The target is a bacterial Pleckstrin homology domain-containing protein from Thermoactinomyces.

Target sequence: MMNEGEDAGKMEKNRVENSAKHWEQIQKWLYEGEETIYTYGLLLDMVVLTTRRIVLIDRTLFGREKGILSIPYSRIDSIGLYVKGFWNRAHVLEIRTKGKTYELEFKRGTDCQGVYRWLSCLICE

Starting nanobody, numbered sequentially rather than by an antibody scheme: EVQLVESGGGLVQTGDSLRLSCAASGSISSPYIMAWFRQAPGKQRELVARVSSKGNAKYADFAKVRFTISRDTAKQTVYLQMSSLRPEDTAVYYCAVIQRGSIYWGQGTQVTVSS

Backbone model:
């Protein structure tokens, strides 16, 4: 538990989980019948859990260009959650697929354990 | 076109319960999501809870234990039952309907929780 999290308590100003802005942004990319479950802030954009897939909107995926990537839950081989960087400052979600492993660095204050738990549930179904 | 009218907000004390209601009208057809968002002073508007047209409910982590979303499908109305309210729940609560690539918003109802 990082000491920097002490102002991330009940009165957090910069929490980016489930923001209305992110919920509005993702709707146009979903197909009929697909529902948003949660949105989570990445360092440079967001990750969205839907009823069918994890959707990644992250400028690092395409260099500095903003890009969108979908990974159906059935195509995920494993997921991992770990800390990296000096003094374990960054929480990273690893998503391993057949051809590529993705590392997603979350904004500080994001409930990374929540993302991991939800994704675990969705890929095991 | 969707119109949303929230009601049930007010001033309450820590530990109280409060039930918000939202009546939706206009062109609403499956699939859709009805949701509650909230915006505290100085913060971004954020999801509290949502329920799909099939009845599946999901909650933000802070709301999982204390809040319950429900709906009356016959009247196109969604409710938010809030229990064990805390000062940090003080916010304007907004009803939303999400369908066909768009989010429609209500005007909001103020909830203020005093200590």
């Amino acid at each position: 538990m990082m000491n920097e999290g002490e102002d991330a308590g009940k009165m957090e100003k910069n929490r980016v989980e489930n923001s209305a802005k992110h919920w509005e942004q993702i709707q146009k990319w979903l197909y009929e019948g697909e529902e948003t479950i949660y949105t989570y802030g990445l360092l440079l954009d967001m990750v969205v859990l839907t009823t069918r897939r994890i959707v990644l909107i992250d400028r690092t995926l395409f260099g500095r260009e903003k890009g969108i990537l979908s990974i159906p839950y059935s195509r995920i081989d494993s997921i991992g959650l770990y800390v990296k960087g000096f003094w374990n400052r960054a929480h990273v979600l690893e998503i391993r697929t057949k051809g590529k492993t993705y590392e997603l660095e979350f904004k500080r204050g994001t409930d990374c354990q929540g993302v991991y738990r939800w994704l675990s549930c969705l890929i095991c179904e | 076109e969707v119109q949303l009218v929230e009601s049930g907000g007010g001033l309450v004390q820590t530990g109280d319960s409060l039930r918000l209601s939202c009546a939706a009208s206009g062109s609403i057809s499956s699939p859709y999501i009805m949701a509650w968002f909230r915006q505290a002073p100085g913060k971004q508007r954020e999801l509290v809870a949502r329920v799909s047209s099939k009845g599946n409910a999901k909650y933000a982590d802070f709301a999982k234990v204390r809040f319950t979303i429900s709906r009356d499908t016959a009247k196109q109305t969604v409710y938010l039952q809030m229990s064990s309210l805390r000062p940090e729940d003080t916010a304007v609560y907004y009803c939303a309907v999400i369908q066909r690539g768009s989010i429609y918003w209500g005007q909001g109802t103020q909830v203020t929780v005093s200590s």

Every structure and outcome described here is computed, not measured.

## Mutant 1

Q: Binder R50, in CDR2, forms a salt bridge with target E35 and hydrogen-bonds to the target's T36 backbone. Binder G101, in CDR3, grazes target Q27. What does R50K+G101D do?

A: Computed binding goes down, and no reliable pose emerges. Lysine keeps the charge but may lack arginine's reach and multiple hydrogen-bond donors, though the aspartate could also be responsible.

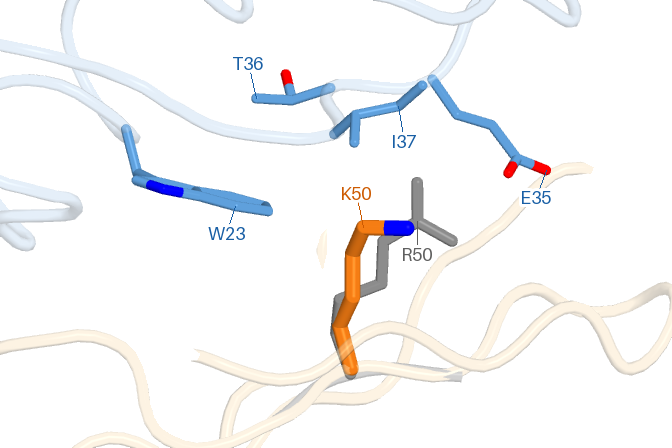
R50K overlaid on the baseline pose near target E35 and T36, with the old side chain gray, the new one orange and target residues blue. Each close-up shows one of several predicted models, with close polar atoms joined by dashes; the text goes by what most predictions agree on, which may be fewer bonds.

## Mutant 2

Q: Binder K58, in CDR2, rests against target I37 and W118. How does K58R+G101Q fare?

A: It ranks far higher and becomes the baseline. R58 keeps the I37 contact, while Q101 lies against target Q27 and K28 and hydrogen-bonds to the L30 backbone. These additions probably outweigh a lost bond from binder Y59 to target Y38, although neither change is tested alone.

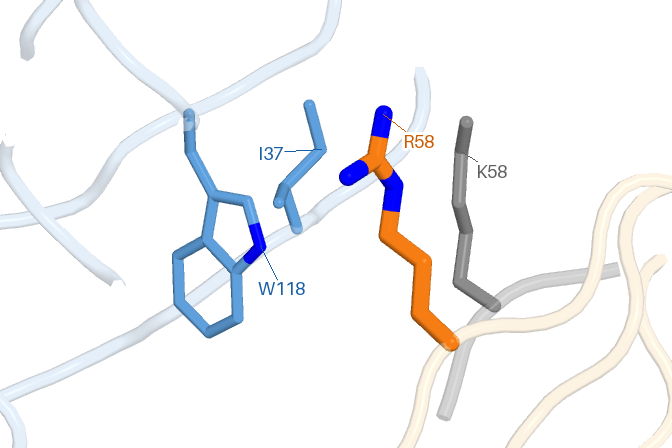
K58R beside target I37 and W118.

## Mutant 3

Q: Binder R50 holds target E35 and T36, and binder Q101 meets target Q27, K28 and L30. What follows from R50Q+Q101F?

A: The pair is predicted to be severely damaging, leaving no dependable pose. Glutamine cannot form the salt bridge and phenylalanine's side chain cannot hydrogen-bond, so either loss could matter.

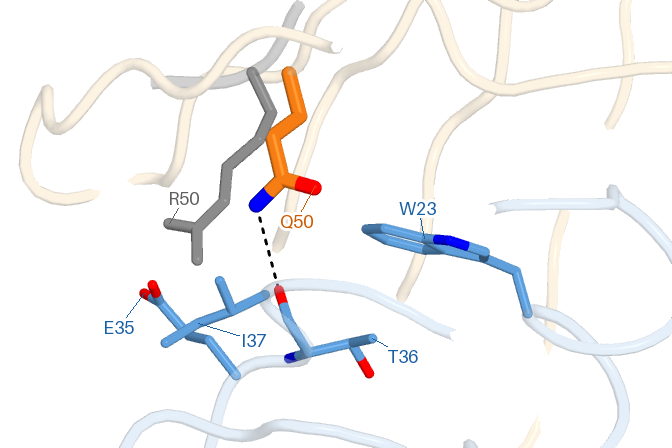
R50Q near target W23, E35, T36 and I37.

## Mutant 4

Q: Binder P31, in CDR1, currently has no stable partner, and binder S52, in CDR2, only brushes target E35. What about P31H+S52Y?

A: Computed binding goes up, and both changes are kept. H31 touches target G33, while Y52 covers target E35 and I37 and hydrogen-bonds to the T36 backbone. Binder R50 trades its E35 and T36 bonds for one to the I37 backbone, and binder D61 gains a salt bridge with target R117. The added contact plausibly pays for this rearrangement.

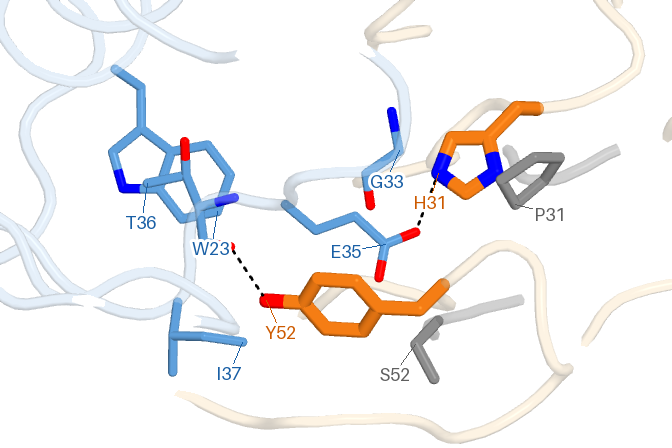
S52Y and P31H with target G33, E35, T36 and I37.

## Mutant 5

Q: Binder I33, in CDR1, leans on target E35, and binder R58 on target I37. Where does I33W+R58Q rank?

A: Far lower, with no trustworthy pose. Tryptophan may crowd the site, or the shorter, neutral glutamine may be a poor substitute for arginine.

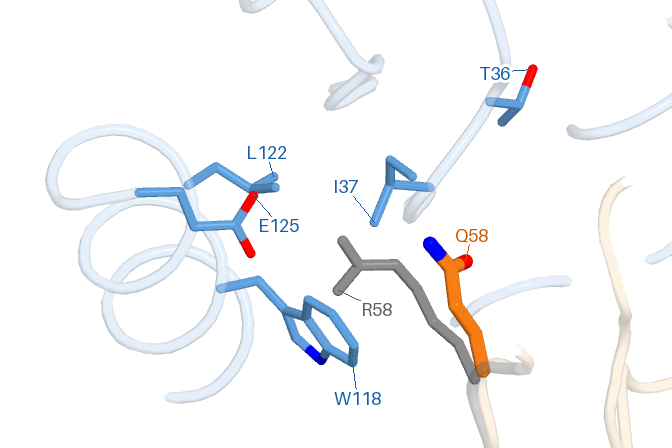
R58Q overlaid on the baseline pose near target I37, W118 and E125.

## Mutant 6

Q: Binder Y52 spans target E35 to I37, and binder I98, in CDR3, contacts target Q27. What happens with Y52Q+I98W?

A: Computed binding goes down sharply, and the complex cannot be placed with confidence. Glutamine may miss the tyrosine's contacts, or tryptophan may be too bulky beside the target's helix.

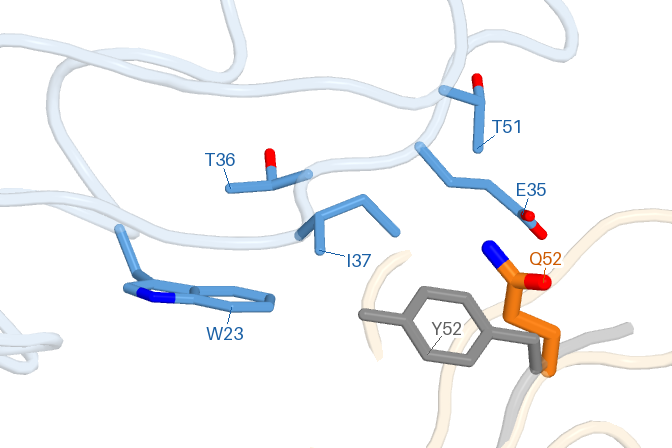
Y52Q overlaid on the baseline pose near target E35, T36 and I37.

## Mutant 7

Q: Binder Y52 hydrogen-bonds to the target's T36 backbone, while binder Y59, in CDR2, skims target W118. What comes of removing both hydroxyls with Y52F+Y59F?

A: This mutant ranks much lower. F52 retains only the E35 contact, and F59 still skims W118. Binder R58 loses target I37, and binder D61 loses target R117. The hydroxyl at 52 may have held the ring in place, though Y59F could contribute.

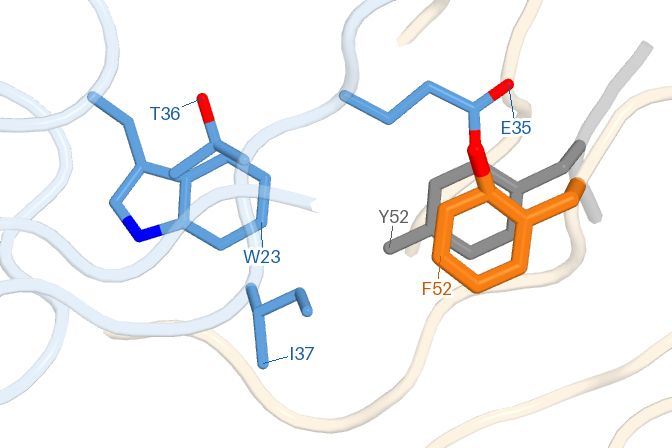
Y52F with target E35, T36 and I37.

## Mutant 8

Q: Binder Y52 still lies over target E35 and I37, bonded to T36. What does Y52N do alone?

A: It is predicted to be advantageous and joins the baseline. N52 touches and hydrogen-bonds to target E35. Binder R50 recovers its E35 salt bridge and T36 bond, although the D61 bridge to target R117 goes. The compact amide seems to bind E35 while leaving room for the arginine.

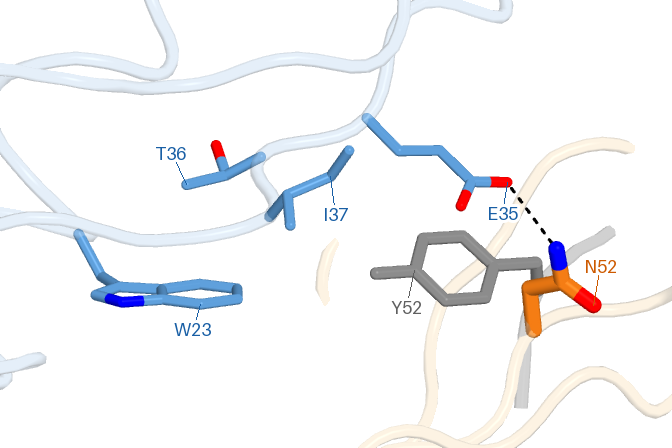
Y52N with target E35, T36 and I37.

## Mutant 9

Q: Binder N52 bonds to target E35, and binder R58 sits against target I37. How does N52S+R58G compare?

A: Computed binding goes down steeply. The pose shifts, and neither new residue holds a lasting contact. Serine served at 52 in earlier baselines, so losing the long side chain at 58 is the likelier cause, though this is not isolated.

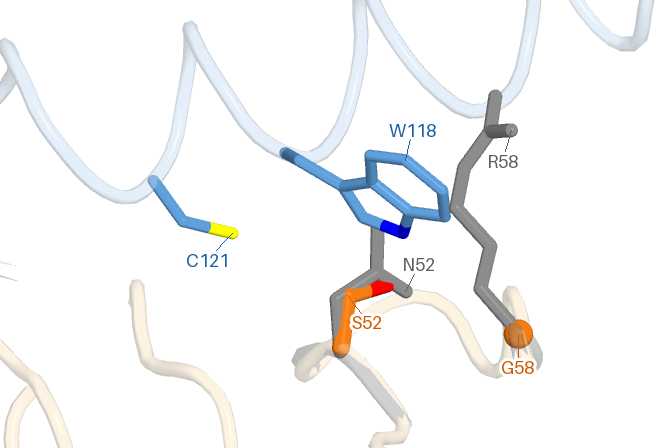
N52S and R58G, with the old binder overlaid on the new pose, near target W118 and C121.

## Mutant 10

Q: Binder I33 touches target E35, and binder I103, in CDR3, lies across target W23, E24 and Q27. What is the effect of I33Y+I103H?

A: The pair is predicted to be tolerated, with no real gain, so the baseline stays. Y33 adds target W23 and a bond to the T36 backbone; H103 bonds to the target's E24 backbone but leaves W23. Binder I98 and Q101 also shed contacts, so gains and losses may cancel.

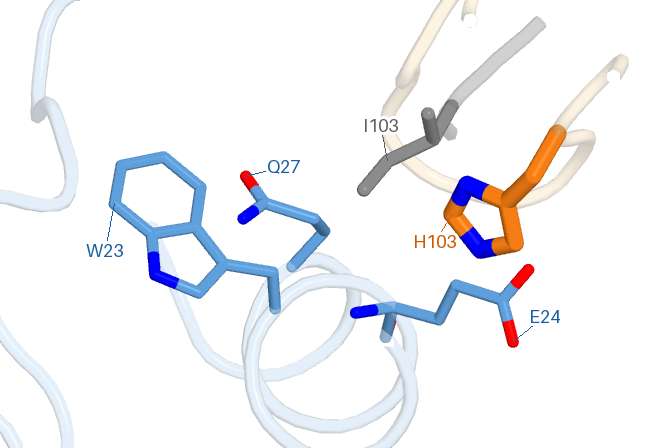
I103H with target W23, E24 and Q27.

## Mutant 11

Q: Binder R50 bonds to target E35 and T36, and binder R58 contacts target I37. What if both become aromatic, in R50W+R58F?

A: The mutant ranks far lower and yields no reliable pose. Rigid, uncharged rings probably fit these sites poorly, and tryptophan cannot replace the salt bridge.

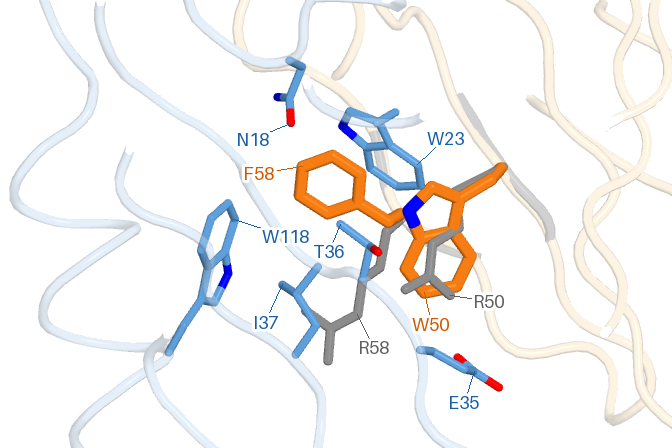
R50W and R58F overlaid on the baseline pose near target E35, I37 and W118.

## Mutant 12

Q: In CDR1, binder S29 grazes target E32 and I33 rests on target E35. How does S29D+I33T do?

A: Computed binding is about level, and neither change is kept. Neither new residue contacts the target consistently, while binder R50 gains target W23. The packing at 33 appears dispensable here.

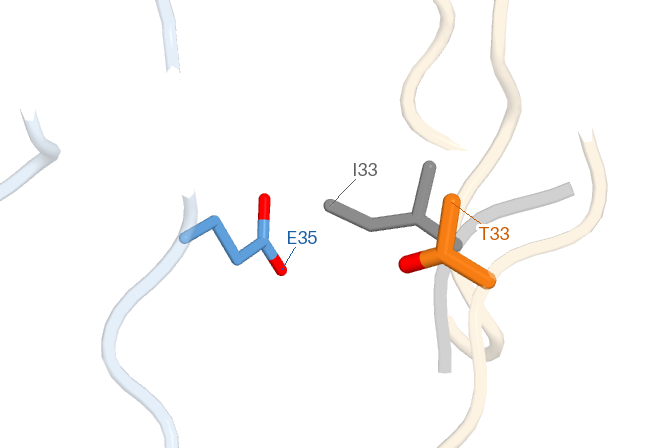
I33T near target E35.

## Mutant 13

Q: Binder H31 now just brushes target E32 and G33. Binder Q101 contacts target Q27 and K28 and bonds to the K28 and L30 backbones. What does H31N+Q101W bring?

A: A strongly damaging result is predicted. N31 has no stable contact, and W101 keeps only packing against K28. A new salt bridge from binder R100 to target E32 does not rescue it. The lost glutamine hydrogen bonds are a likely cause, though both positions changed.

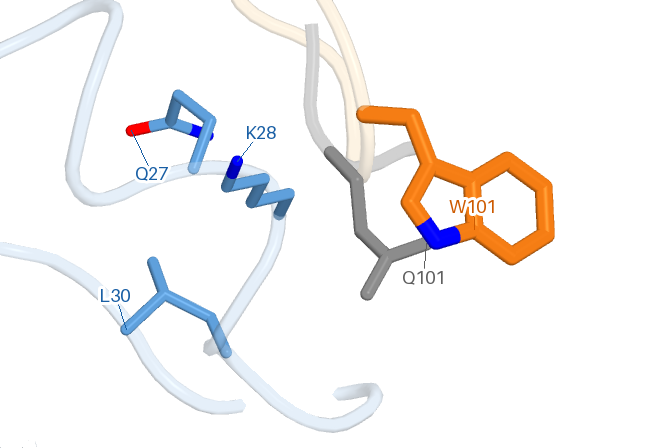
Q101W with target Q27, K28 and L30.

## Mutant 14

Q: Binder H31 is in light contact with target E32 and G33, as binder S102, in CDR3, is with target Q27. Where does H31K+S102Q land?

A: It ranks about the same, leaving the baseline in place. K31 lies against E32 without a salt bridge, and Q102 remains marginal to Q27. Apparently neither adds much.

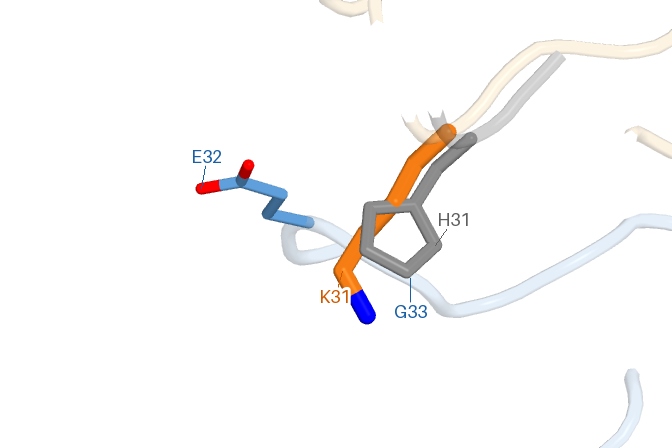
H31K with target E32 and G33.

## Mutant 15

Q: Binder Y32, in CDR1, has no regular partner, and I33 touches target E35. What follows from Y32S+I33V?

A: Computed binding goes up, making this the baseline. S32 makes no steady contact and V33 still touches E35, so local contacts do not explain the gain. Elsewhere, binder R58 gains a salt bridge with target E125 and binder R50 meets target W23. Smaller side chains may let the nanobody settle differently.

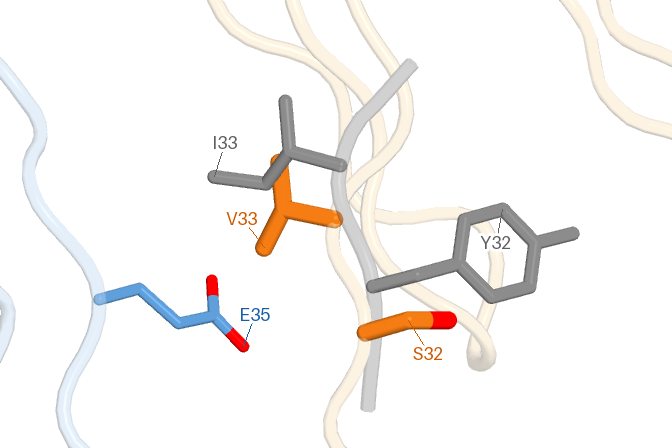
I33V and Y32S near target E35.

## Mutant 16

Q: Binder H31 now hydrogen-bonds to target E32 and touches G33, while binder Q101 holds target Q27, K28 and L30. What does H31R+Q101G do?

A: It ranks lower. R31 keeps both neighbors and bonds to the E32 backbone, but G101 hardly reaches Q27 and K28. Losing the glutamine's contacts is the more plausible cause.

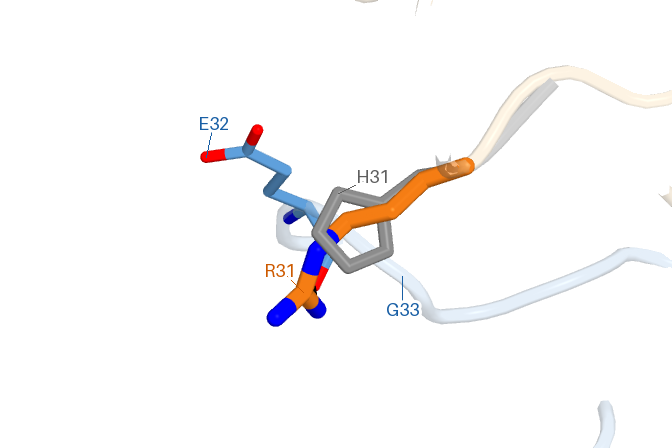
H31R with target E32 and G33.

## The resulting design

The best design is mutant 15, carrying P31H+Y32S+I33V+S52N+K58R+G101Q. It ranks far higher than the start and has a confidently predicted interface.

Final sequence: EVQLVESGGGLVQTGDSLRLSCAASGSISSHSVMAWFRQAPGKQRELVARVNSKGNARYADFAKVRFTISRDTAKQTVYLQMSSLRPEDTAVYYCAVIQRQSIYWGQGTQVTVSS

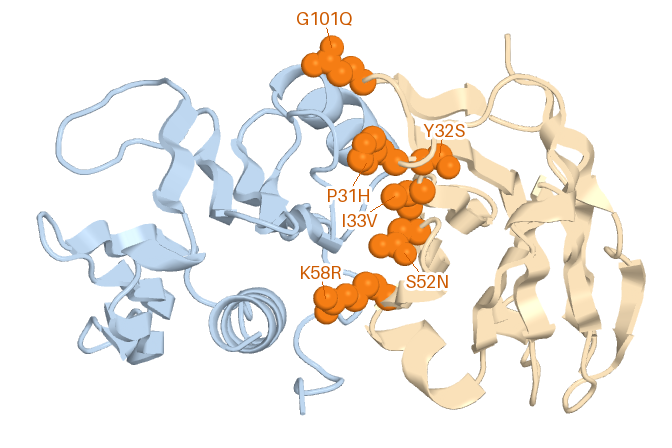
The whole final complex, with the target pale blue, the binder pale orange and side chains that differ from the start as orange spheres.

## What this target wants

The predictions favor polar partners for the target's strand around E35: arginine at binder 50 for the salt bridge and T36 backbone bond, and asparagine at 52. They also favor arginine at 58, which reaches target I37, W118 and E125, and glutamine at 101, which bonds to the target's K28 and L30 backbones. CDR1 is more permissive, with H31, S32 and V33 in the best-ranked combination.

Binder F37, L47, I98, I103 and W105 supply mostly hydrophobic packing around target A20, W23 and E24, while binder R45 and L47 pair with the target backbone at A20 and N18. Of these positions, only 98 and 103 were varied.

The predictions argue against replacing R50, giving up the long positive side chain at 58, or putting an aromatic residue at 101. Each of these warnings comes from paired changes, so the blame for any single position remains an inference.